The target was a DUF1018 domain-containing protein from Epsilonproteobacteria: MKKNNQALDKYSILIKQILALYYSGCYINNKELQKLAKNIGIETDLTDRETMFKKILTVAIKEQKEVKFFKEISKLLKQRFDEYAKLANDYPNSNQIIKEWMHKLKSTDLLIKQRVAQSLKGRYE

The starting binder was a nanobody (VHH) of 120 residues: EVQLVESGGGLVQPGGSLRLSCTTSTSLLDIFLMGWYRQAPGKQRELVASIDVKGVTDYADSMKGRFTISRDNARNTVFLEMNNLTTEDTAVYYCNAHMWGPDGGIASYWGQGTQVTVSS

The two are predicted to dock like this:
Amino acid sequence: MKKNNQALDKYSILIKQILALYYSGCYINNKELQKLAKNIGIETDLTDRETMFKKILTVAIKEQKEVKFFKEISKLLKQRFDEYAKLANDYPNSNQIIKEWMHKLKSTDLLIKQRVAQSLKGRYE
Amino acid sequence: EVQLVESGGGLVQPGGSLRLSCTTSTSLLDIFLMGWYRQAPGKQRELVASIDVKGVTDYADSMKGRFTISRDNARNTVFLEMNNLTTEDTAVYYCNAHMWGPDGGIASYWGQGTQVTVSS
């Protein structure tokens, strides 16, 4: 348990931001998490979303698949962003909450990319 | 596949200035980290400056504030402003970008390079 907590510590801010999507129309549900894990060869049971996410990320770190996992998340965020962009166009007079959700998706995706950039700087210095 | 096109190199006298440009075929918001590297004849390629997707910059210590990296997301372009140039800055300058690769990892792309020559 202590080793799992230490492995997740470097992603703690990112974990919080991805899980905070739960309080918006942008959240990633547990079936979607299961599919994301399966796409990178990780099997998981359907449980509560926070437990699933942390377990999947722990296995991904152990198997050196965390970059692939974050890529799958980034793809889903972009797909969701595009879906909401279309919805916002359909309802131009009443789309402020949708635009707020689009902003959260974009901000979360940028945080993923910045976290990867930080690891790249350490890799080639 | 992403293309990086450098421009702005050339011949300049010592003490002069140049601005290099690197234009990408994709949105800079999809690129995690861009950088300028240089390689002088007979020397190893070295980092000059880098800028991440949120605009955080890093510089090699040897550039000592003479060089400035910046980005223009609207034009998909990253710049390197080079001031107070010396003959030691003569090199081919390369633009580099890191982003998601097709195989589920990180891909690195390089431009063809632009020559900077500092000579009297």

The site lay on two helical stretches of the target, V67 to S74 and K106 to L120, and the loop that followed, mixing lysines with hydrophobic side chains. The binder's CDR1 and CDR2 faced the later stretch, while CDR3 reached both. Residues are numbered sequentially along each chain, not by an antibody scheme.

All structures and outcomes here were computed, not measured, with each design judged at its predicted interface. Each round made two edits to the best binder so far, the incumbent.

## Round 1: L29→K and D30→R

In CDR1, L29 made a backbone hydrogen bond to target K113, and D30 formed a salt bridge with the same lysine. Compared with the starting design, the pair of edits was predicted to reduce affinity. No reliable pose emerged. Replacing an acid and adding two positive side chains beside a lysine plausibly turned attraction into repulsion.

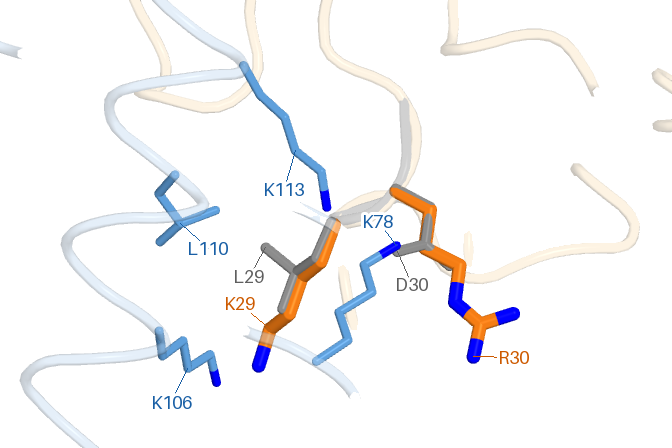
L29→K and D30→R laid onto the earlier pose near target K106, L110 and K113, with old side chains gray, new ones orange and target residues blue. Each close-up shows one of several predicted models, with close polar atoms joined by dashes; the text counts only contacts that most of the models share.

## Round 2: D58→F and G104→Y

D58 in CDR2 only grazed target K121, as G104 in CDR3 did target V67, K68 and K71. The variant showed a large predicted loss of affinity and could not be placed with confidence. Removing an acid near a lysine, or crowding a loop that relied on glycine's flexibility, could have been responsible.

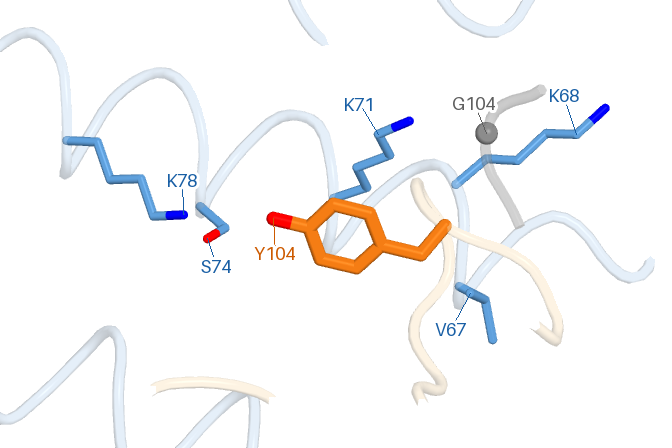
G104→Y laid onto the earlier pose near target V67, K68 and K71.

## Round 3: L33→Y and K54→L

L33 in CDR1 rested against target A117 and K121, and K54 in CDR2 against target L110 and Q114. Together the edits improved predicted binding, and the variant became the incumbent. Y33 lay against K121, while L54 kept both of the lysine's partners. Leucine probably suited the hydrophobic L110 better and removed a positive charge from a lysine-rich site, although the tyrosine may also have contributed.

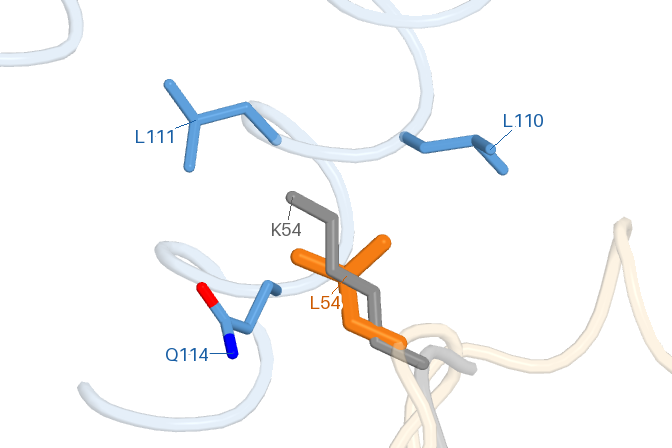
K54→L with target L110, L111 and Q114.

## Round 4: F32→V and G101→K

F32 in CDR1 covered target K113, V116 and A117, and the backbone of G101 in CDR3 hydrogen-bonded to target K71. This variant was expected to bind more weakly than the incumbent. V32 no longer reached K113, K101 merely brushed K71, and binder L29 and D30 lost their bonds to K113. New contacts from binder V53, L54 and W100 apparently did not make up for the loosened hold on both lysines.

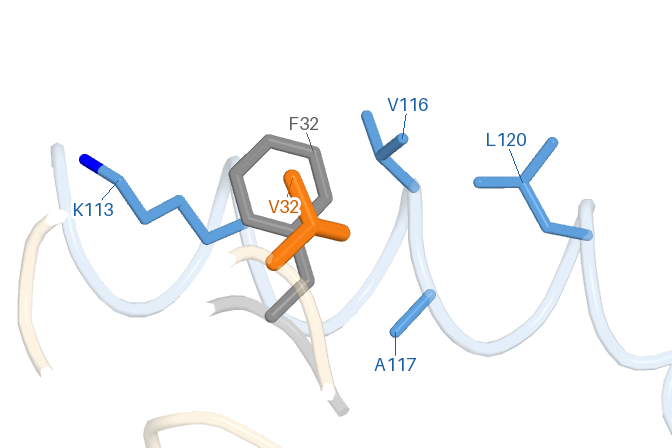
F32→V with target K113, V116 and A117.

## Round 5: L29→Y and L54→N

L29 held target K113 through its backbone, and L54 lay against target L110 and Q114. The edits left the modelled binder less sticky toward the target. Y29 scarcely met K113. N54 hydrogen-bonded to Q114 but left L110, and binder D52 lost its own bond to Q114. The asparagine thus seemed to trade one hydrogen bond for another while giving up hydrophobic contact.

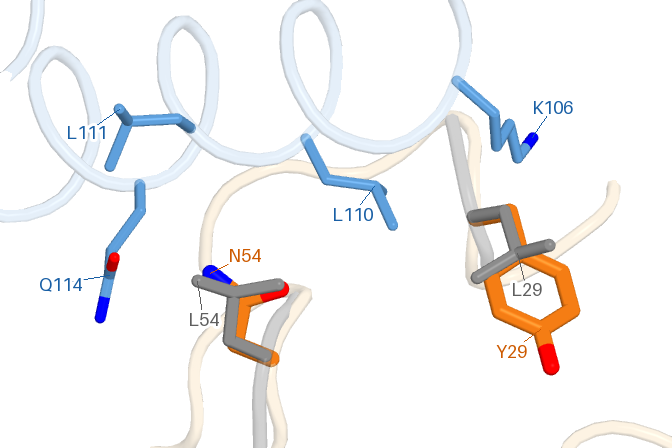
L29→Y and L54→N with target K106, L110 and Q114.

## Round 6: W100→F and G101→I

W100 in CDR3 bridged the two helical stretches, touching target F70, K71, S74 and I112, beside the backbone bond from G101 to target K71. The edits made predicted binding much weaker. With no dependable pose, the cause was uncertain, but a smaller ring next to a stiff, branched residue may have unseated the loop.

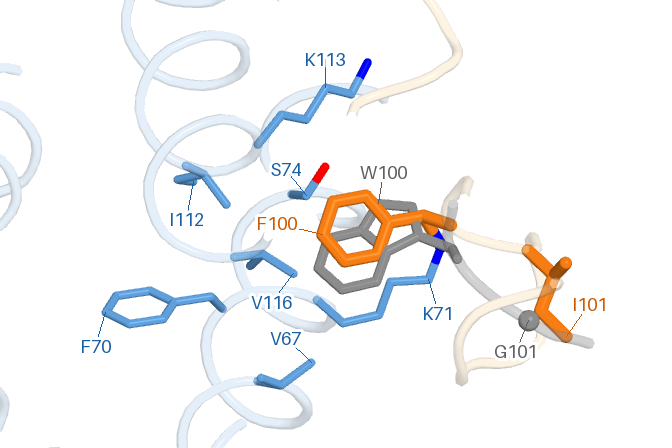
W100→F and G101→I with target F70, K71, S74 and I112.

## Round 7: F32→M and D52→V

F32 contacted target K113, V116 and A117, while D52 in CDR2 lay against target Q114 and hydrogen-bonded to it. The pair was predicted to lower affinity. M32 retained all the phenylalanine's partners, and V52 still touched Q114 but had no polar group to offer it. The missing hydrogen bond was the most visible explanation, though a cost from methionine could not be excluded.

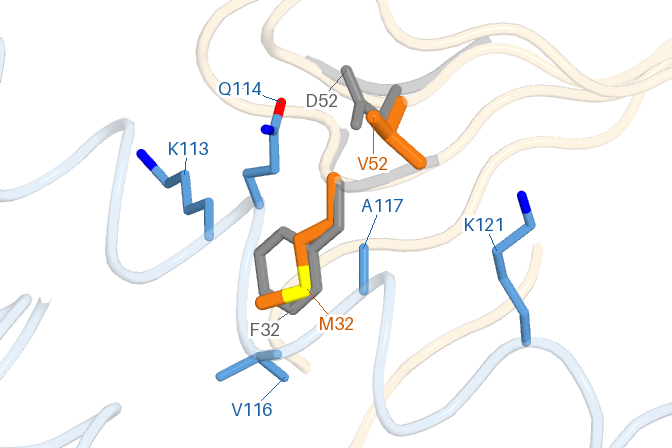
F32→M and D52→V with target K113, Q114, V116 and A117.

## Round 8: L29→E and F32→P

Both L29 and F32 met target K113, and F32 extended to target V116 and A117. Predicted affinity fell sharply, and no trustworthy pose was found. Glutamate might have been expected to suit the nearby lysines, but proline restricts the backbone and may have distorted CDR1.

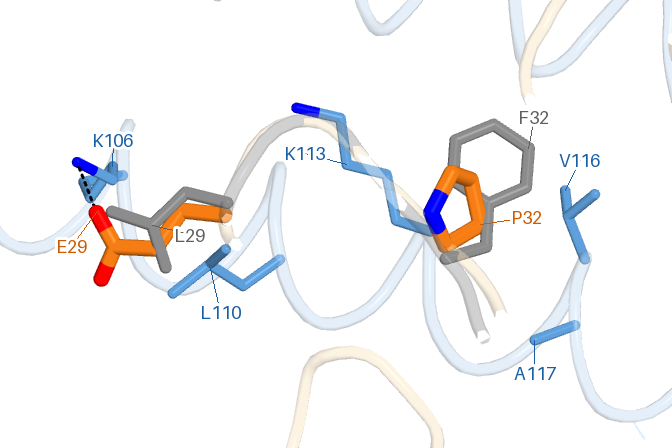
L29→E and F32→P with target K106, K113 and V116.

## Round 9: F32→L and G105→D

F32 sat on target K113, V116 and A117, whereas G105 in CDR3 only skimmed target K71. These edits improved modelled binding and were carried forward. L32 kept K113 and V116, and D105 had no persistent partner. The new contacts appeared elsewhere: binder D52 hydrogen-bonded to target Q118, binder L54 reached target L111, and binder D58 formed a salt bridge with target K121. The smaller leucine may have let CDR2 settle closer, or the added acid may have complemented the positive surface.

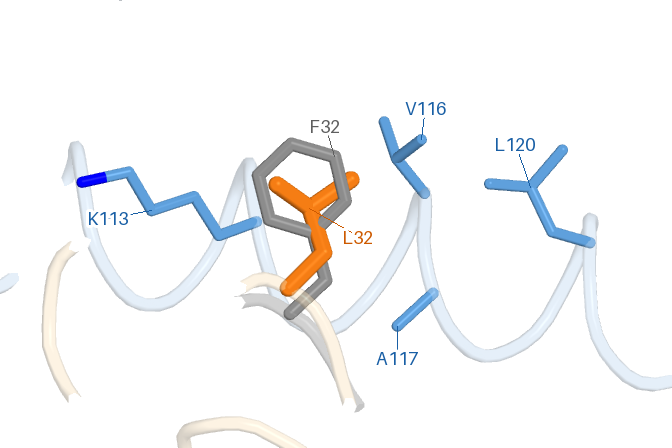
F32→L with target K113, V116 and A117.

## Round 10: Y33→E and V53→M

Y33 now spread across target A117, L120 and K121, and V53 in CDR2 nestled against target K113 and Q114. The variant was expected to bind far more weakly, and its placement was uncertain. Glutamate would put a charge against largely hydrophobic surface, and methionine may have been too long for the space valine filled.

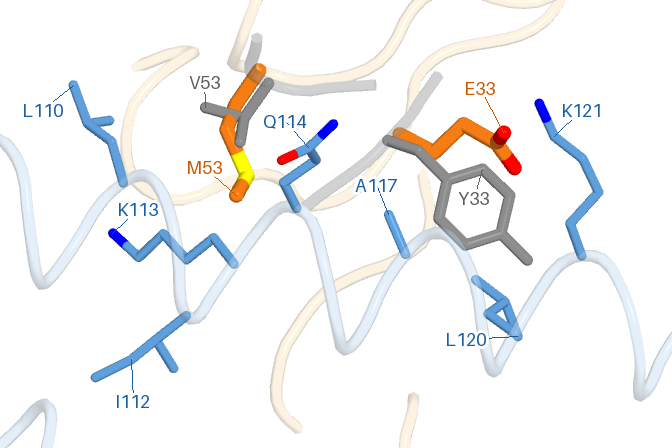
Y33→E and V53→M with target K113, Q114, A117, L120 and K121.

## Round 11: L29→S and D52→T

L29 touched target L110 and bonded through its backbone to target K113, while D52 hydrogen-bonded to target Q114 and Q118. The edits left the modelled binder about as sticky as before, and the incumbent stayed. S29 kept the backbone bond and added a hydrogen bond to target K106. T52 gave up Q118 but, unlike valine, still bonded to Q114. Binder D105 gained a salt bridge with target K68, while packing on target L111 and I112 was lost, so the changes appeared to cancel.

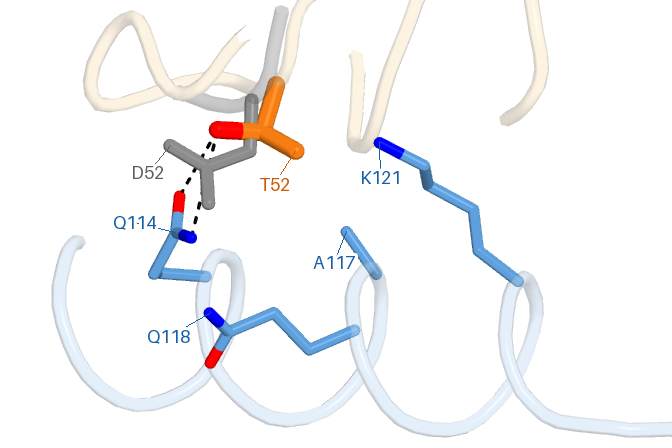
D52→T with target Q114, A117 and Q118.

## Round 12: G101→D and D103→L

G101 made its backbone bond to target K71, and D103 in CDR3 had only glancing contact with target K68 and K71. The edits made little difference to predicted binding and were not kept. Both new residues hardly touched the target. Losses at K71 and at target V116 and I112 were perhaps offset by a salt bridge from binder D105 to K68 and a hydrogen bond from binder W100 to the backbone of target V67.

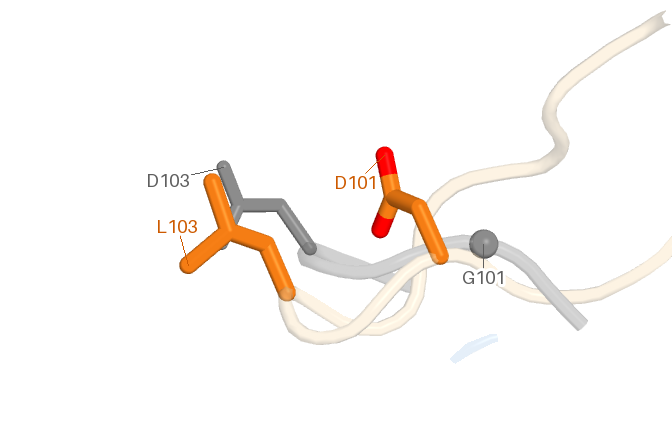
G101→D and D103→L, with no target residue close enough to be drawn.

## Round 13: L54→Y and D58→F

L54 lay against target L110, L111 and Q114, and D58 formed its salt bridge with target K121. The pair was predicted to reduce affinity greatly. Both aromatic replacements kept those neighbours, but the salt bridge disappeared, as did the bond from binder D52 to target Q118. D58→F had also accompanied the large loss in round 2, suggesting that the acid mattered, although it was never replaced alone.

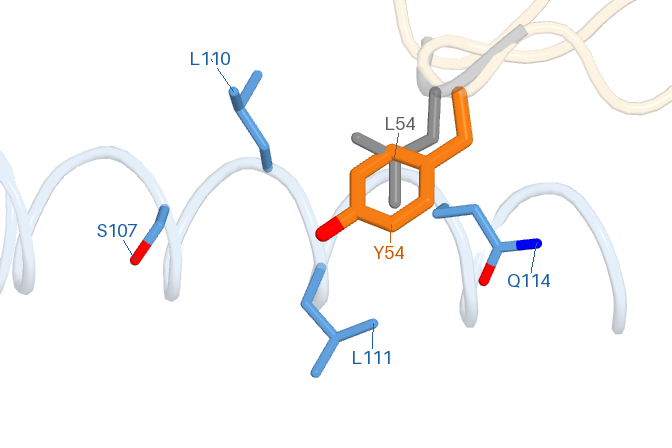
L54→Y with target L110, L111 and Q114.

## Round 14: L29→K and I106→T

L29 contacted target L110 and K113, and I106 in CDR3 spanned target V67 and L120. The result was a large predicted loss of affinity. The pose shifted: K29 kept the backbone bond but left L110, T106 left V67, and binder L32, D52 and W100 each lost a contact. Threonine probably offered too little hydrophobic surface, and lysine again brought positive charge close to the target's own.

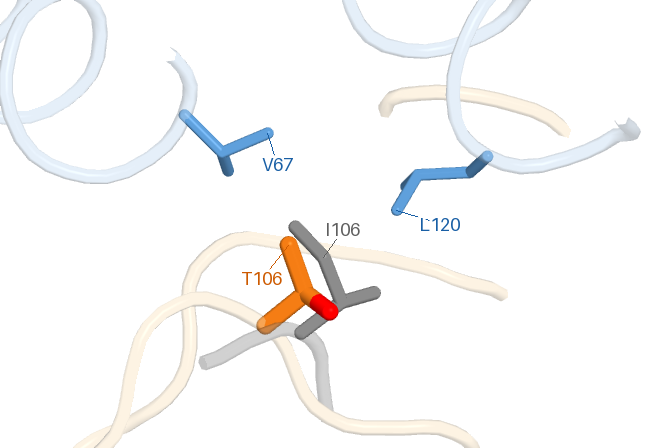
I106→T with target V67 and L120.

## Round 15: S50→R and D103→Y

S50 in CDR2 hydrogen-bonded to target K121, while D103 lay at the fringe of target K68 and K71. Together the edits improved predicted binding, giving a new incumbent. R50 only brushed target K121 and G122, and Y103 had no lasting contact, so their own contacts did not explain the gain. Binder G104, however, acquired a backbone bond to K71, and binder D105 settled against target V67 and K68, hinting at a better-seated CDR3.

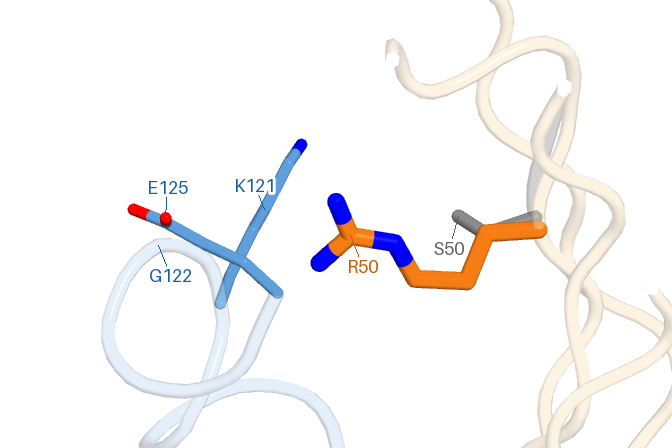
S50→R with target K121, G122 and E125.

## Round 16: W100→F and D105→R

W100 touched target F70, K71, S74, I112, K113 and V116 and hydrogen-bonded to S74. D105 rested on target V67 and formed a salt bridge with target K68. The variant was expected to bind much more weakly. F100, smaller and lacking the indole NH, lost F70, S74 and I112. R105 found no stable partner, and binder G104 lost its bond to K71. Reduced burial and a reversed charge probably both counted.

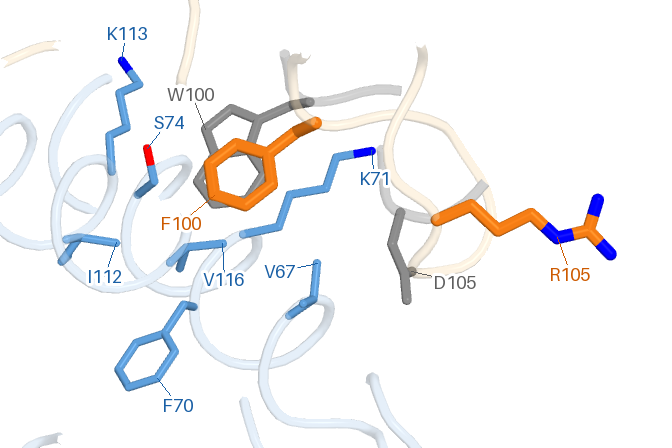
W100→F and D105→R with target V67, F70, K71, S74 and I112.

## Round 17: L32→F and D105→N

L32 lay on target K113 and V116, and D105 paired with target K68. The edits left the modelled binder far less sticky, with no credible pose. Asparagine resembles aspartate in shape but cannot form a salt bridge, and phenylalanine may no longer have fitted. Because both edits undid features of round 9, their effects remained entangled.

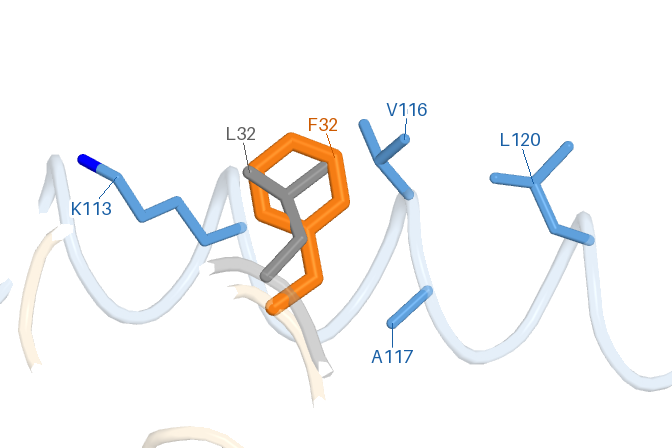
L32→F with target K113, V116 and A117.

## Round 18: D52→N and G104→I

D52 hydrogen-bonded to target Q114 and Q118, and the backbone of G104 to target K71. The edits made predicted binding much weaker, and the complex could not be modelled confidently. Since neutral threonine had been tolerated at position 52, suspicion fell more on the bulky isoleucine, echoing the tyrosine at 104 in round 2.

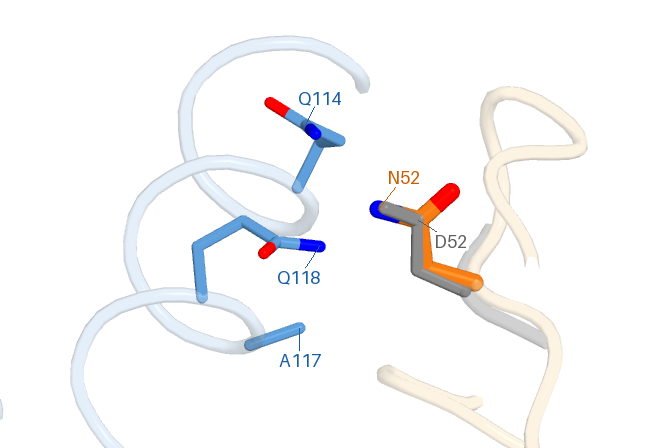
D52→N laid onto the earlier pose near target Q114, A117 and Q118.

## What the predictions favored

The best design was that of round 15, carrying L33→Y, K54→L, F32→L, G105→D, S50→R and D103→Y. Its interface was modelled with confidence, and its predicted binding was far better than that of the start.

Its sequence was: EVQLVESGGGLVQPGGSLRLSCTTSTSLLDILYMGWYRQAPGKQRELVARIDVLGVTDYADSMKGRFTISRDNARNTVFLEMNNLTTEDTAVYYCNAHMWGPYGDIASYWGQGTQVTVSS

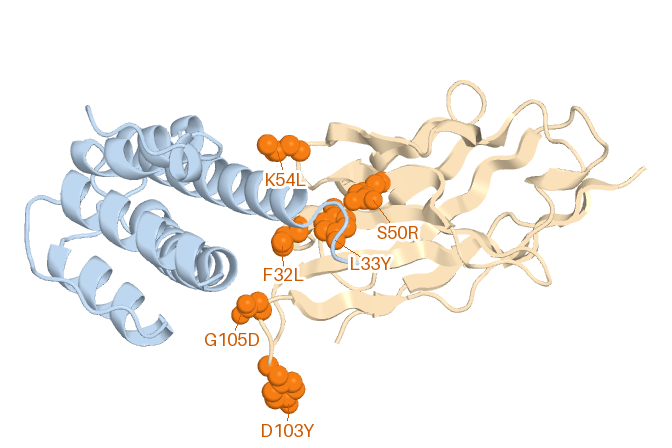
The final complex, with the target pale blue, the binder pale orange and the side chains that differ from the start as orange spheres.

Because edits came in pairs, preferences at single positions remained inferences. The predictions favored a hydrophobic centre: binder W100 between the helical stretches and bonded to target S74, I106 on target V67 and L120, L32 on target K113 and V116, Y33 on target A117 and L120, and V53 and L54 around target L110. Around it, they favored acids at binder positions 30, 58 and 105, facing target K113, K121 and K68, and a small hydrogen-bonding side chain, aspartate or threonine, at 52 for target Q114. Glycines at binder 101 and 104 held target K71 through the backbone, although aspartate was tolerated at 101, as was serine at 29.

The predictions disfavored shrinking binder W100 or I106, adding bulk at 104, placing proline at 32 and removing the paired acids. Positive side chains at binder 29, 30, 101 and 105 all accompanied predicted losses, but R50 was accommodated, so the charge to avoid was one pointed directly at the target's lysines.